Target, a bacterial anti-sigma factor antagonist: MQTLKIMQSMDRDDDTIRILACEGYMNFETYDYAMDIVNRLIQHGINRIVFDLSEVEYISSSGWAVFLGPSNTARSFGGDVKIAAMKDQVKFVFEALELNNVIESYDTVEKAVAAFKKKGN

Starting minibinder, 68 residues: DDDDVDYIFLAFFIYIMIIIIKRIIRRLESGSGNEKDKEKIKYLKKYFKDFIKEADSLFRYLFRRIMR

Structure prediction before any mutation:
């Protein structure tokens, strides 16, 4: 059985940035779990979100949707949903599907957080 | 129900991704045929089959909800 575990933390220096550390598989079986977490954050005014994908083994078609819908919503409130630290096989599919044109991705969580702080007007 | 609308959007999104990945596979198959491209094609075809299975599962789910 494929599972997904998401652990939340705030950035050490900026508590307006939420980090979602993901472990396991992002697919149709785990879609509702992931979407509920991110949508609740945005609904409660937390719209600067980084997904740490360093422990994510696989992202299917429904898994990629977890980032696209919420990123549009977060952007309408002046934030974003960024992804970071994809494993090589996950990154290959991300680039092959040209999702890098619509989702901001970074090599590390630190770089994704820094990108939010650079735009902190 | 907002959940039904979300799943309908997901179905269209998956369908679009299936079209995109199929185009990418065709592009690679028409190319050089080197060993690295052959491995990429094999991996992407596995992904394509997984995308199809997810679309089928979601369609069956939506069909049952609409028809009840």
């Amino acid at each position: 059985m494929q599972t997904l575990k998401i652990m939340q933390s705030m950035d050490r220096d900026d508590d307006t940035i939420r980090i979602l550390a993901c472990e396991g598989y992002m697919n149709f079986e785990t879609y509702d779990y992931a979407m509920d977490i991110v949508n609740r954050l945005i609904q409660h005014g937390i719209n600067r979100i980084v997904f740490d994908l360093s422990e994510v083994e696989y992202i299917s078609s429904s898994g990629w949707a977890v980032f696209l819908g919420p990123s549009n919503t977060a952007r309408s409130f002046g934030g974003d949903v960024k992804i970071a630290a994809m494993k090589d096989q996950v990154k290959f599919v991300f680039e092959a599907l040209e999702l890098n044109n619509v989702i901001e991705s970074y090599d590390t969580v630190e770089k994704a957080v820094a990108a939010f702080k650079k735009k902190g007007n | 129900d907002d959940d039904d609308v979300d799943y309908i959007f997901l179905a269209f999104f998956i369908y679009i991704m299936i079209i995109i990945i199929k185009r990418i596979i065709r592009r690679l198959e028409s190319g050089s045929g080197n060993e690295k491209d052959k491995e990429k094609i094999k991996y992407l075809k596995k992904y394509f089959k997984d995308f199809i299975k997810e679309a089928d599962s979601l369609f069956r789910y939506l069909f049952r909800r609409i028809m009840r």

The target site centres on Ser60, Ser61 and Ser62, flanked by an aromatic patch (Phe28, Tyr31) and a largely hydrophobic surface (Trp64, Phe92, Val93, Leu97). Two binder helices cover it. All structures and outcomes here are computed, and none has been measured. Each mutant is compared with the parent sequence, meaning the best design so far.

## Mutant 1

Tyrosine 43, which lies in the binder's second helix against target Gln89, Phe92 and Val93, is mutated to isoleucine. Predicted target engagement improves, and the mutation is carried forward. Ile43 retains the Gln89 and Phe92 contacts, while binder Tyr47 switches its hydrogen bond from the target's Ile59 backbone to Gln89. The smaller hydrophobic side chain may let its neighbours settle more favourably.

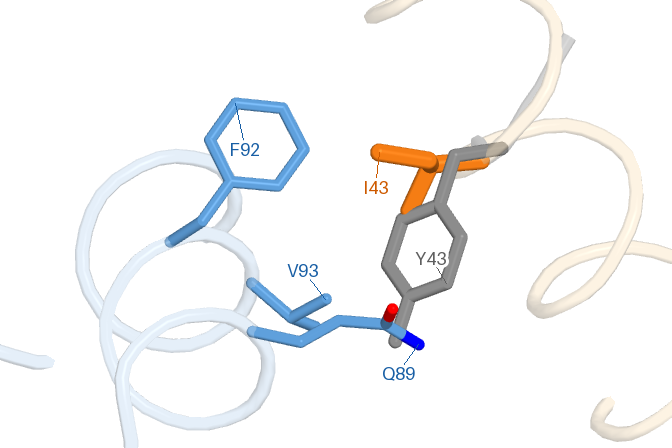
Tyrosine 43 (gray) to isoleucine (orange), with target Gln89, Phe92 and Val93 (blue). Here and below, any dashes link polar atoms that lie close in one sampled model; only those that persist from model to model count as bonds in the text.

## Mutant 2

Isoleucine 24 to methionine and leucine 44 to tryptophan replace residues touching target Ala96 and Phe92, respectively. The pair is predicted to make the binder far less potent. No reliable bound arrangement emerges. Crowding by tryptophan is plausible, but neither mutation is isolated.

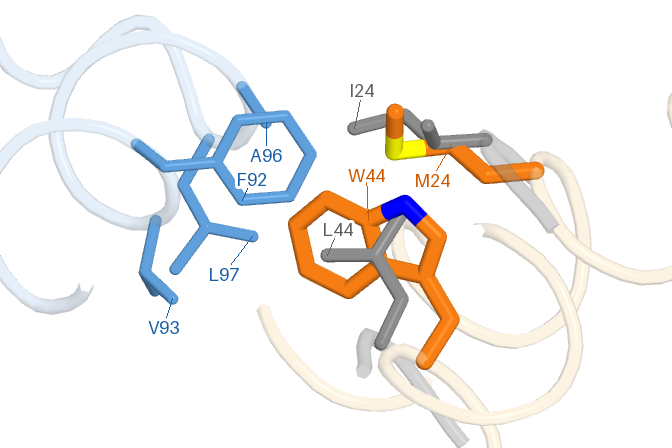
Leucine 44 to tryptophan and isoleucine 24 to methionine, with target Phe92 and Ala96.

## Mutant 3

Isoleucine 14 to arginine accompanies glutamate 54 to tryptophan. Binder Ile14 touches target Ser61, while Glu54 hydrogen-bonds to the target's three serines and Phe28 backbone. The expected effect is much weaker binding. The binder cannot be placed with confidence, perhaps because two bulky residues cannot reproduce the carboxylate's compact network.

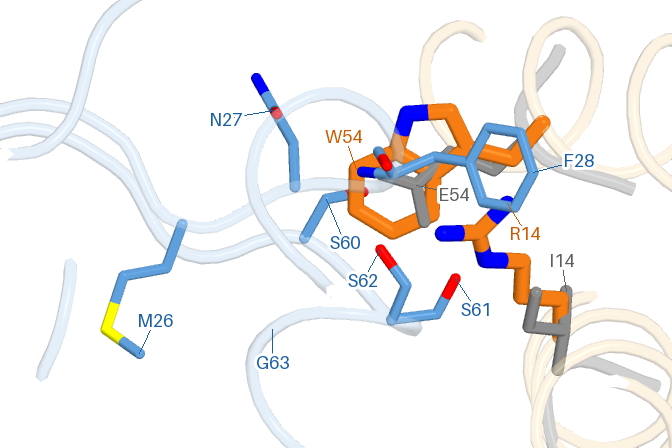
Glutamate 54 to tryptophan and isoleucine 14 to arginine, overlaid on the parent's pose, with target Phe28 and Ser60 to Ser62.

## Mutant 4

Tyrosine 7 to histidine is paired with leucine 10 to threonine. The tyrosine touches target Tyr31 and hydrogen-bonds to Asp32; the leucine meets target Phe28, Tyr31 and Ser62. The modelled effect on binding is a reduction. His7 only grazes its partners, and Thr10 exchanges target Phe28 for Ala65. Smaller, more polar residues probably cover the aromatic patch less well.

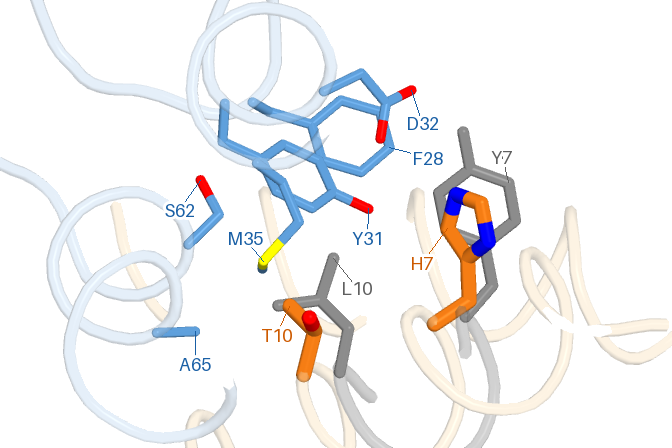
Leucine 10 to threonine and tyrosine 7 to histidine, with target Phe28, Tyr31 and Asp32.

## Mutant 5

Isoleucine 21 to tyrosine and isoleucine 24 to tryptophan alter first-helix residues resting on target Leu97 and Ala96, respectively. In the prediction, this mutant is a severely compromised binder. Trp24 still reaches Ala96, but Tyr21 has no stable partner, and the binder shifts, breaking contacts at its Tyr7 and Leu10. The rings together may be too bulky here.

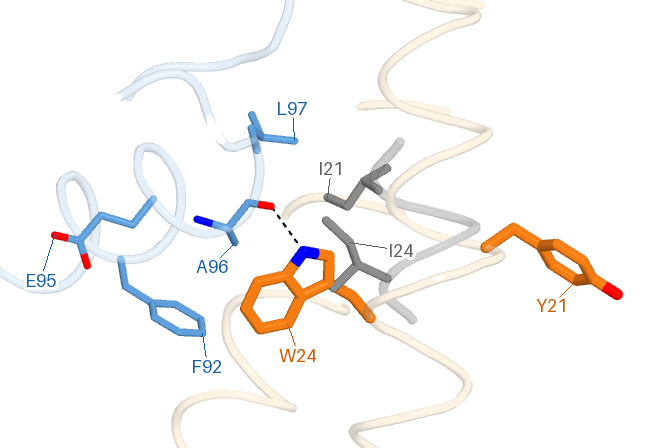
Isoleucine 24 to tryptophan and isoleucine 21 to tyrosine, with target Ala96 and Leu97.

## Mutant 6

Leucine 58, which leans on target Phe28, is mutated to alanine. Computed engagement is reduced relative to the parent sequence. Ala58 still meets Phe28, and binder Tyr7 trades target Tyr31 for Phe28. A methyl group probably buries too little of the ring.

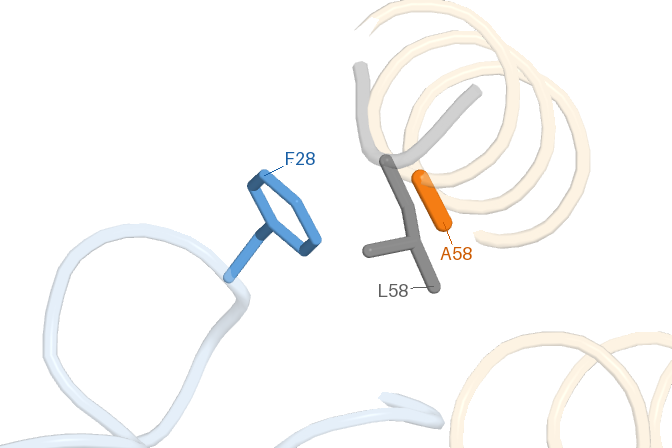
Leucine 58 to alanine, with target Phe28.

## Mutant 7

Leucine 58 to valine alters the same contact with target Phe28. The binder is predicted to be about equally potent, and the parent sequence stays. Val58 keeps the contact, and binder Tyr7 also reaches Phe28 without leaving target Tyr31. A branched aliphatic side chain apparently suffices.

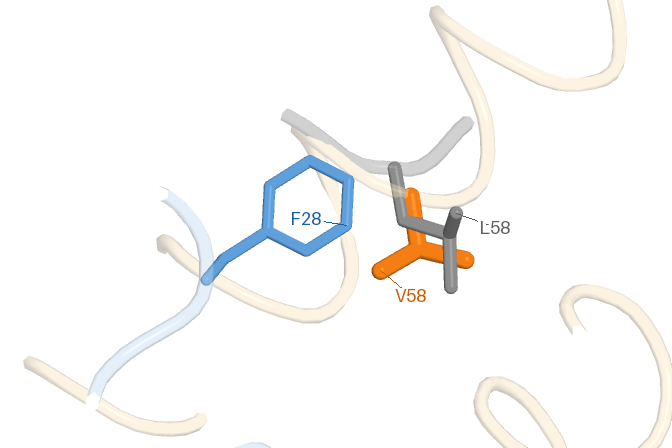
Leucine 58 to valine, with target Phe28.

## Mutant 8

Serine 57, another neighbour of target Phe28, is mutated to aspartate. Binding is expected to be neither stronger nor weaker, and serine is retained. Asp57 touches the same ring, and its charge appears to find no new partner.

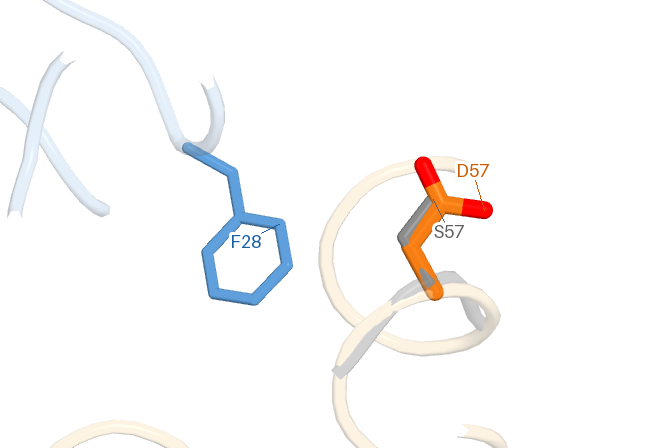
Serine 57 to aspartate, with target Phe28.

## Mutant 9

Phenylalanine 51, seated against target Ser60, Ser61 and Leu97, is mutated to tyrosine. The computed effect is a reduction in binding. The contacts are unchanged and do not explain this, although burying an unpaired hydroxyl could be costly.

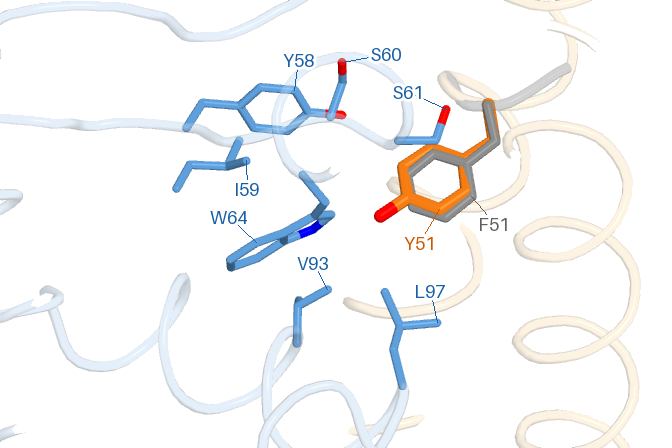
Phenylalanine 51 to tyrosine, with target Ser60, Ser61 and Leu97.

## Mutant 10

Isoleucine 43 to lysine replaces the residue touching target Gln89 and Phe92. As modelled, this mutant is a much poorer binder. Lys43 keeps only Phe92, and binder Tyr47 loses its hydrogen bond to Gln89. A flexible, charged chain seems less suited here than a compact hydrophobic one.

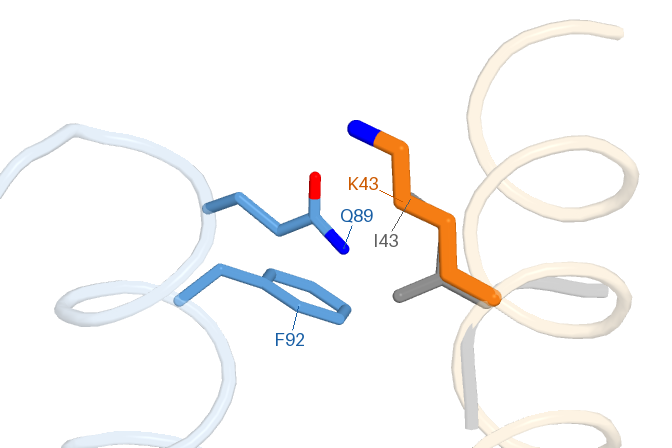
Isoleucine 43 to lysine, with target Gln89 and Phe92.

## Mutant 11

Tyrosine 7 to tryptophan comes with leucine 58 to phenylalanine. The tyrosine engages target Tyr31 and Asp32, and the leucine target Phe28. Predicted engagement falls sharply. Both new rings lie against Phe28, and position 7 loses its former partners. The lost hydrogen bond or crowding around Phe28 could be responsible.

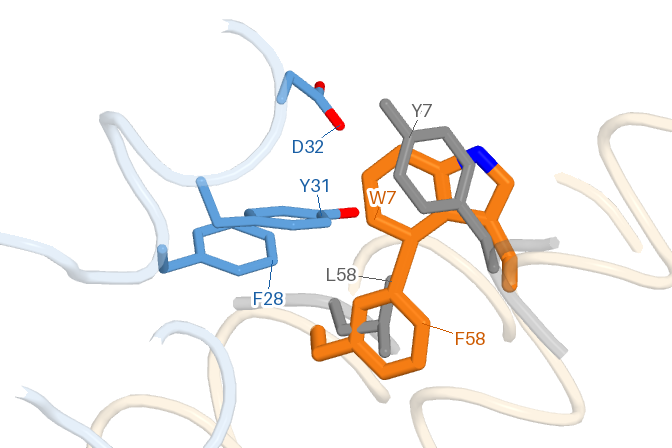
Tyrosine 7 to tryptophan and leucine 58 to phenylalanine, with target Phe28, Tyr31 and Asp32.

## Mutant 12

Methionine 17, reaching from the first helix to target Ser61, Leu97 and Leu99, is mutated to leucine. This is predicted to make the binder more potent, and it enters the parent sequence. Leu17 keeps Ser61 and Leu97, while binder Phe13 leaves Ser61 and takes over Leu99. The less flexible leucine may fill the space at a lower cost in ordering.

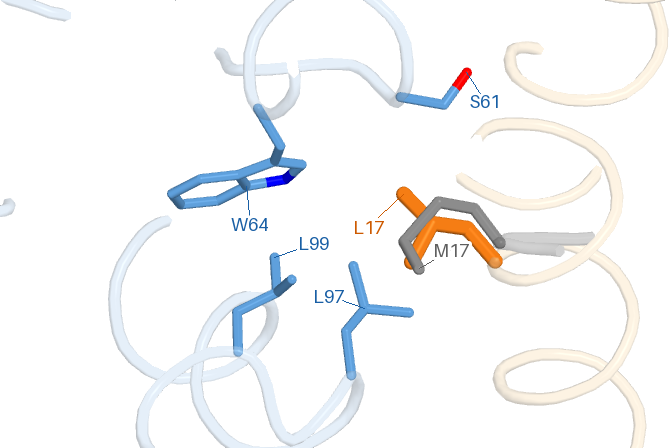
Methionine 17 to leucine, with target Ser61, Leu97 and Leu99.

## Mutant 13

Aspartate 6 to glutamate is combined with leucine 58 to valine. The aspartate has no lasting target contact; the leucine touches target Phe28. The expected effect is stronger binding, and both mutations are kept. Glu6 lies against target Tyr31 and hydrogen-bonds to it, while Val58 stays on Phe28. Because valine alone is neutral in mutant 7, glutamate's longer reach is the likelier cause.

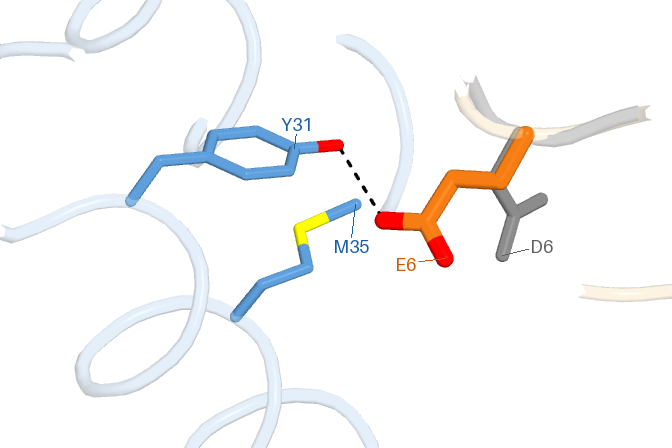
Aspartate 6 to glutamate, with target Tyr31 and Met35.

## Mutant 14

Isoleucine 14 to serine and glutamate 54 to isoleucine replace, respectively, a contact with target Ser61 and the hydrogen-bond partner of all three target serines. The modelled effect is a large reduction in binding. The binder's placement is uncertain. As in mutant 3, losing the carboxylate is a plausible cause, but position 14 changes both times.

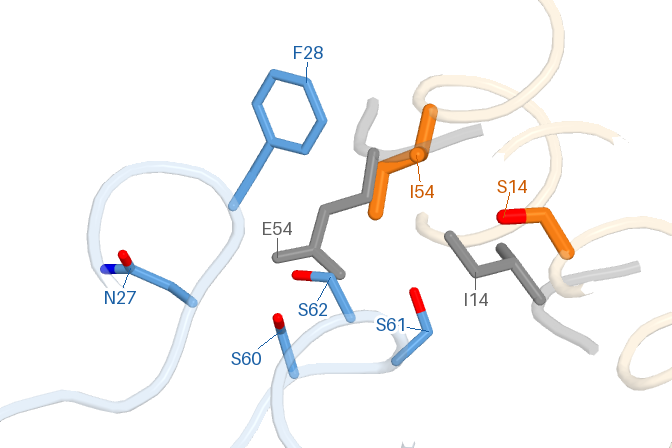
Glutamate 54 to isoleucine and isoleucine 14 to serine, with target Phe28 and Ser60 to Ser62.

## Mutant 15

Aspartate 50 to asparagine accompanies phenylalanine 51 to alanine. The aspartate hydrogen-bonds to target Tyr58, and the phenylalanine covers target Ser60, Ser61 and Leu97. The mutant is a weaker binder in the prediction. Asn50 preserves the bond, whereas Ala51 merely brushes Ser61, and binder Ile43 and Tyr47 lose target Gln89. This suggests a cost from the missing ring, though the mutations are not separated.

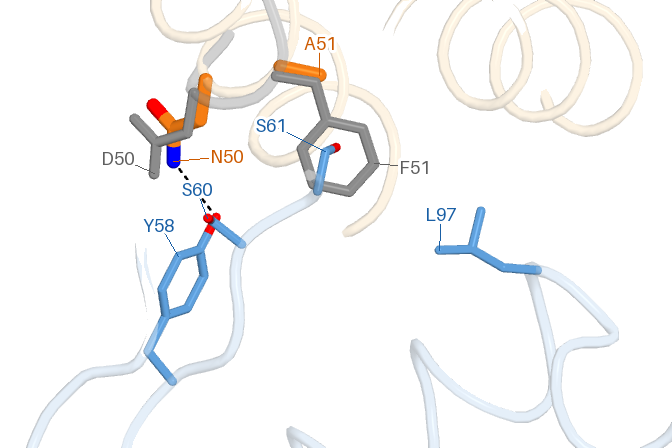
Phenylalanine 51 to alanine and aspartate 50 to asparagine, with target Tyr58, Ser61 and Leu97.

## Mutant 16

Binder arginine 60, which has no persistent target contact, is mutated to asparagine. Computed engagement is comparable to that of the parent sequence, which is retained. Asn60 also lacks a partner, consistent with a position outside the interface.

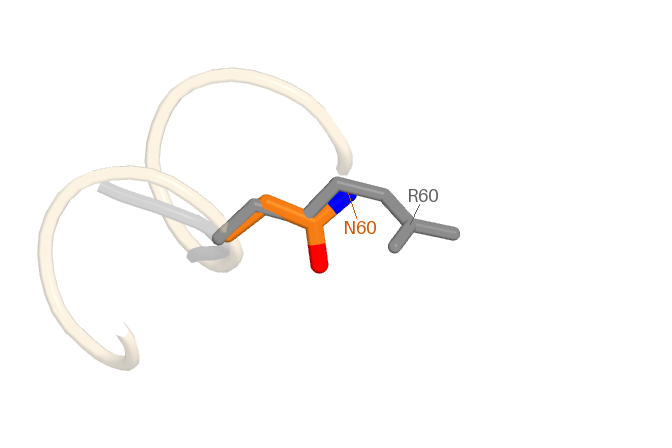
Arginine 60 to asparagine, with no target residue near enough to draw.

## Mutant 17

Tyrosine 47, which touches target Tyr58, Gln89 and Val93 and hydrogen-bonds to Gln89, is mutated to phenylalanine. The binder is predicted to become far less potent. The ring now meets target Ser60, Ser61, Trp64, Val93 and Leu97, and distant binder residues Glu6 and Tyr7 lose their hydrogen bonds. The hydroxyl probably holds the ring in place and helps align the whole binder.

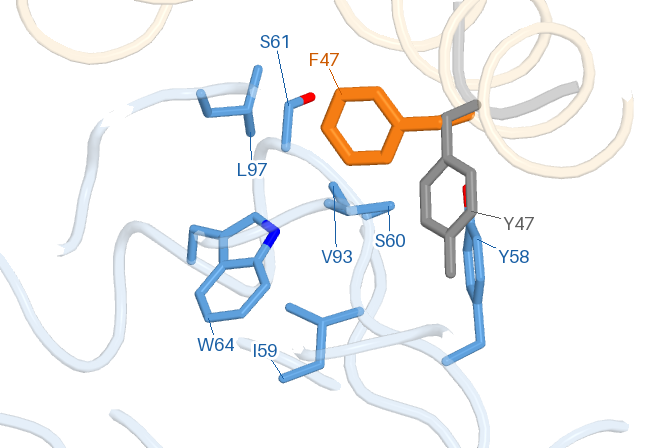
Tyrosine 47 to phenylalanine, with target Tyr58, Trp64, Val93 and Leu97.

## Mutant 18

Lysine 40 to glutamine is combined with tyrosine 47 to phenylalanine. The lysine rests on target Phe92, and the tyrosine hydrogen-bonds to target Gln89. The expected effect is much weaker binding. Gln40 keeps Phe92, but Phe47 relocates as before and the binder shifts. Mutant 17 suggests that losing the hydroxyl is explanation enough.

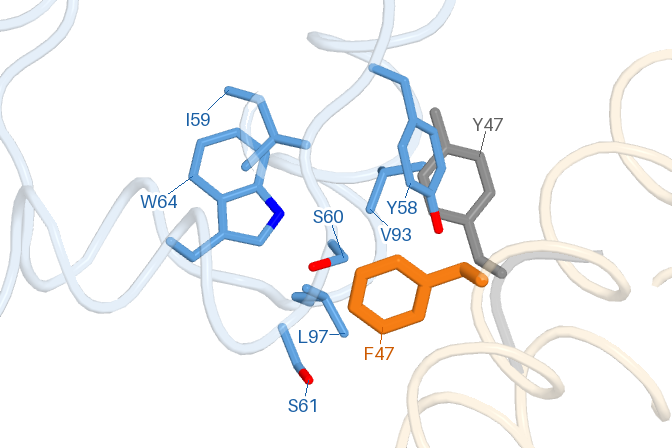
Tyrosine 47 to phenylalanine, with target Ser60, Ser61, Trp64 and Val93.

## Best design and interface preferences

Best design: DDDDVEYIFLAFFIYILIIIIKRIIRRLESGSGNEKDKEKIKILKKYFKDFIKEADSVFRYLFRRIMR

This is mutant 13, which carries aspartate 6 to glutamate, methionine 17 to leucine, tyrosine 43 to isoleucine and leucine 58 to valine. It is predicted to bind far better than the starting design, and its interface is modelled with confidence.

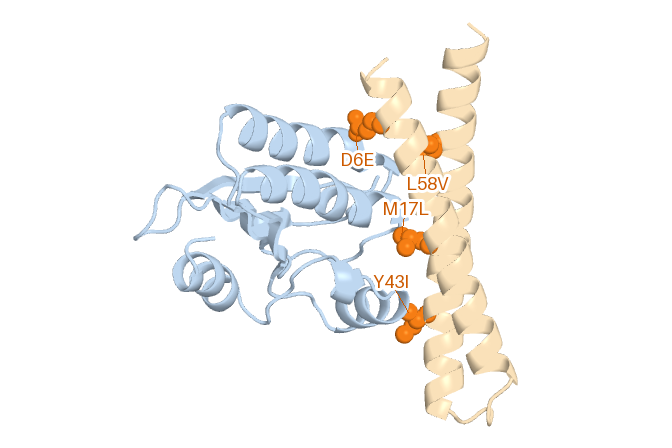
The final complex, with the target pale blue, the binder pale orange and side chains differing from the start as orange spheres.

The predictions favour a few well-placed polar groups amid closely fitting hydrophobic residues. At the target's serines, they favour binder Glu54 together with Ile14, and phenylalanine at 51. Position 47 needs tyrosine's hydroxyl, which reaches target Gln89. Over target Phe28, Tyr31 and Asp32, the preferred binder set is Glu6, Tyr7 and Leu10, with valine or leucine at 58. Against target Phe92 and Leu97, medium-sized aliphatic residues fare best, notably binder Ile43 and Leu17. Binder positions 57 and 60 each tolerate the polar replacement tried.

The predictions disfavour lysine at 43, phenylalanine at 47, tyrosine at 51 and alanine at 58. On the less direct evidence of paired mutations, they also argue against replacing Glu54, shrinking Phe51, or placing larger aromatic side chains at 7, 21, 24, 44 and 58.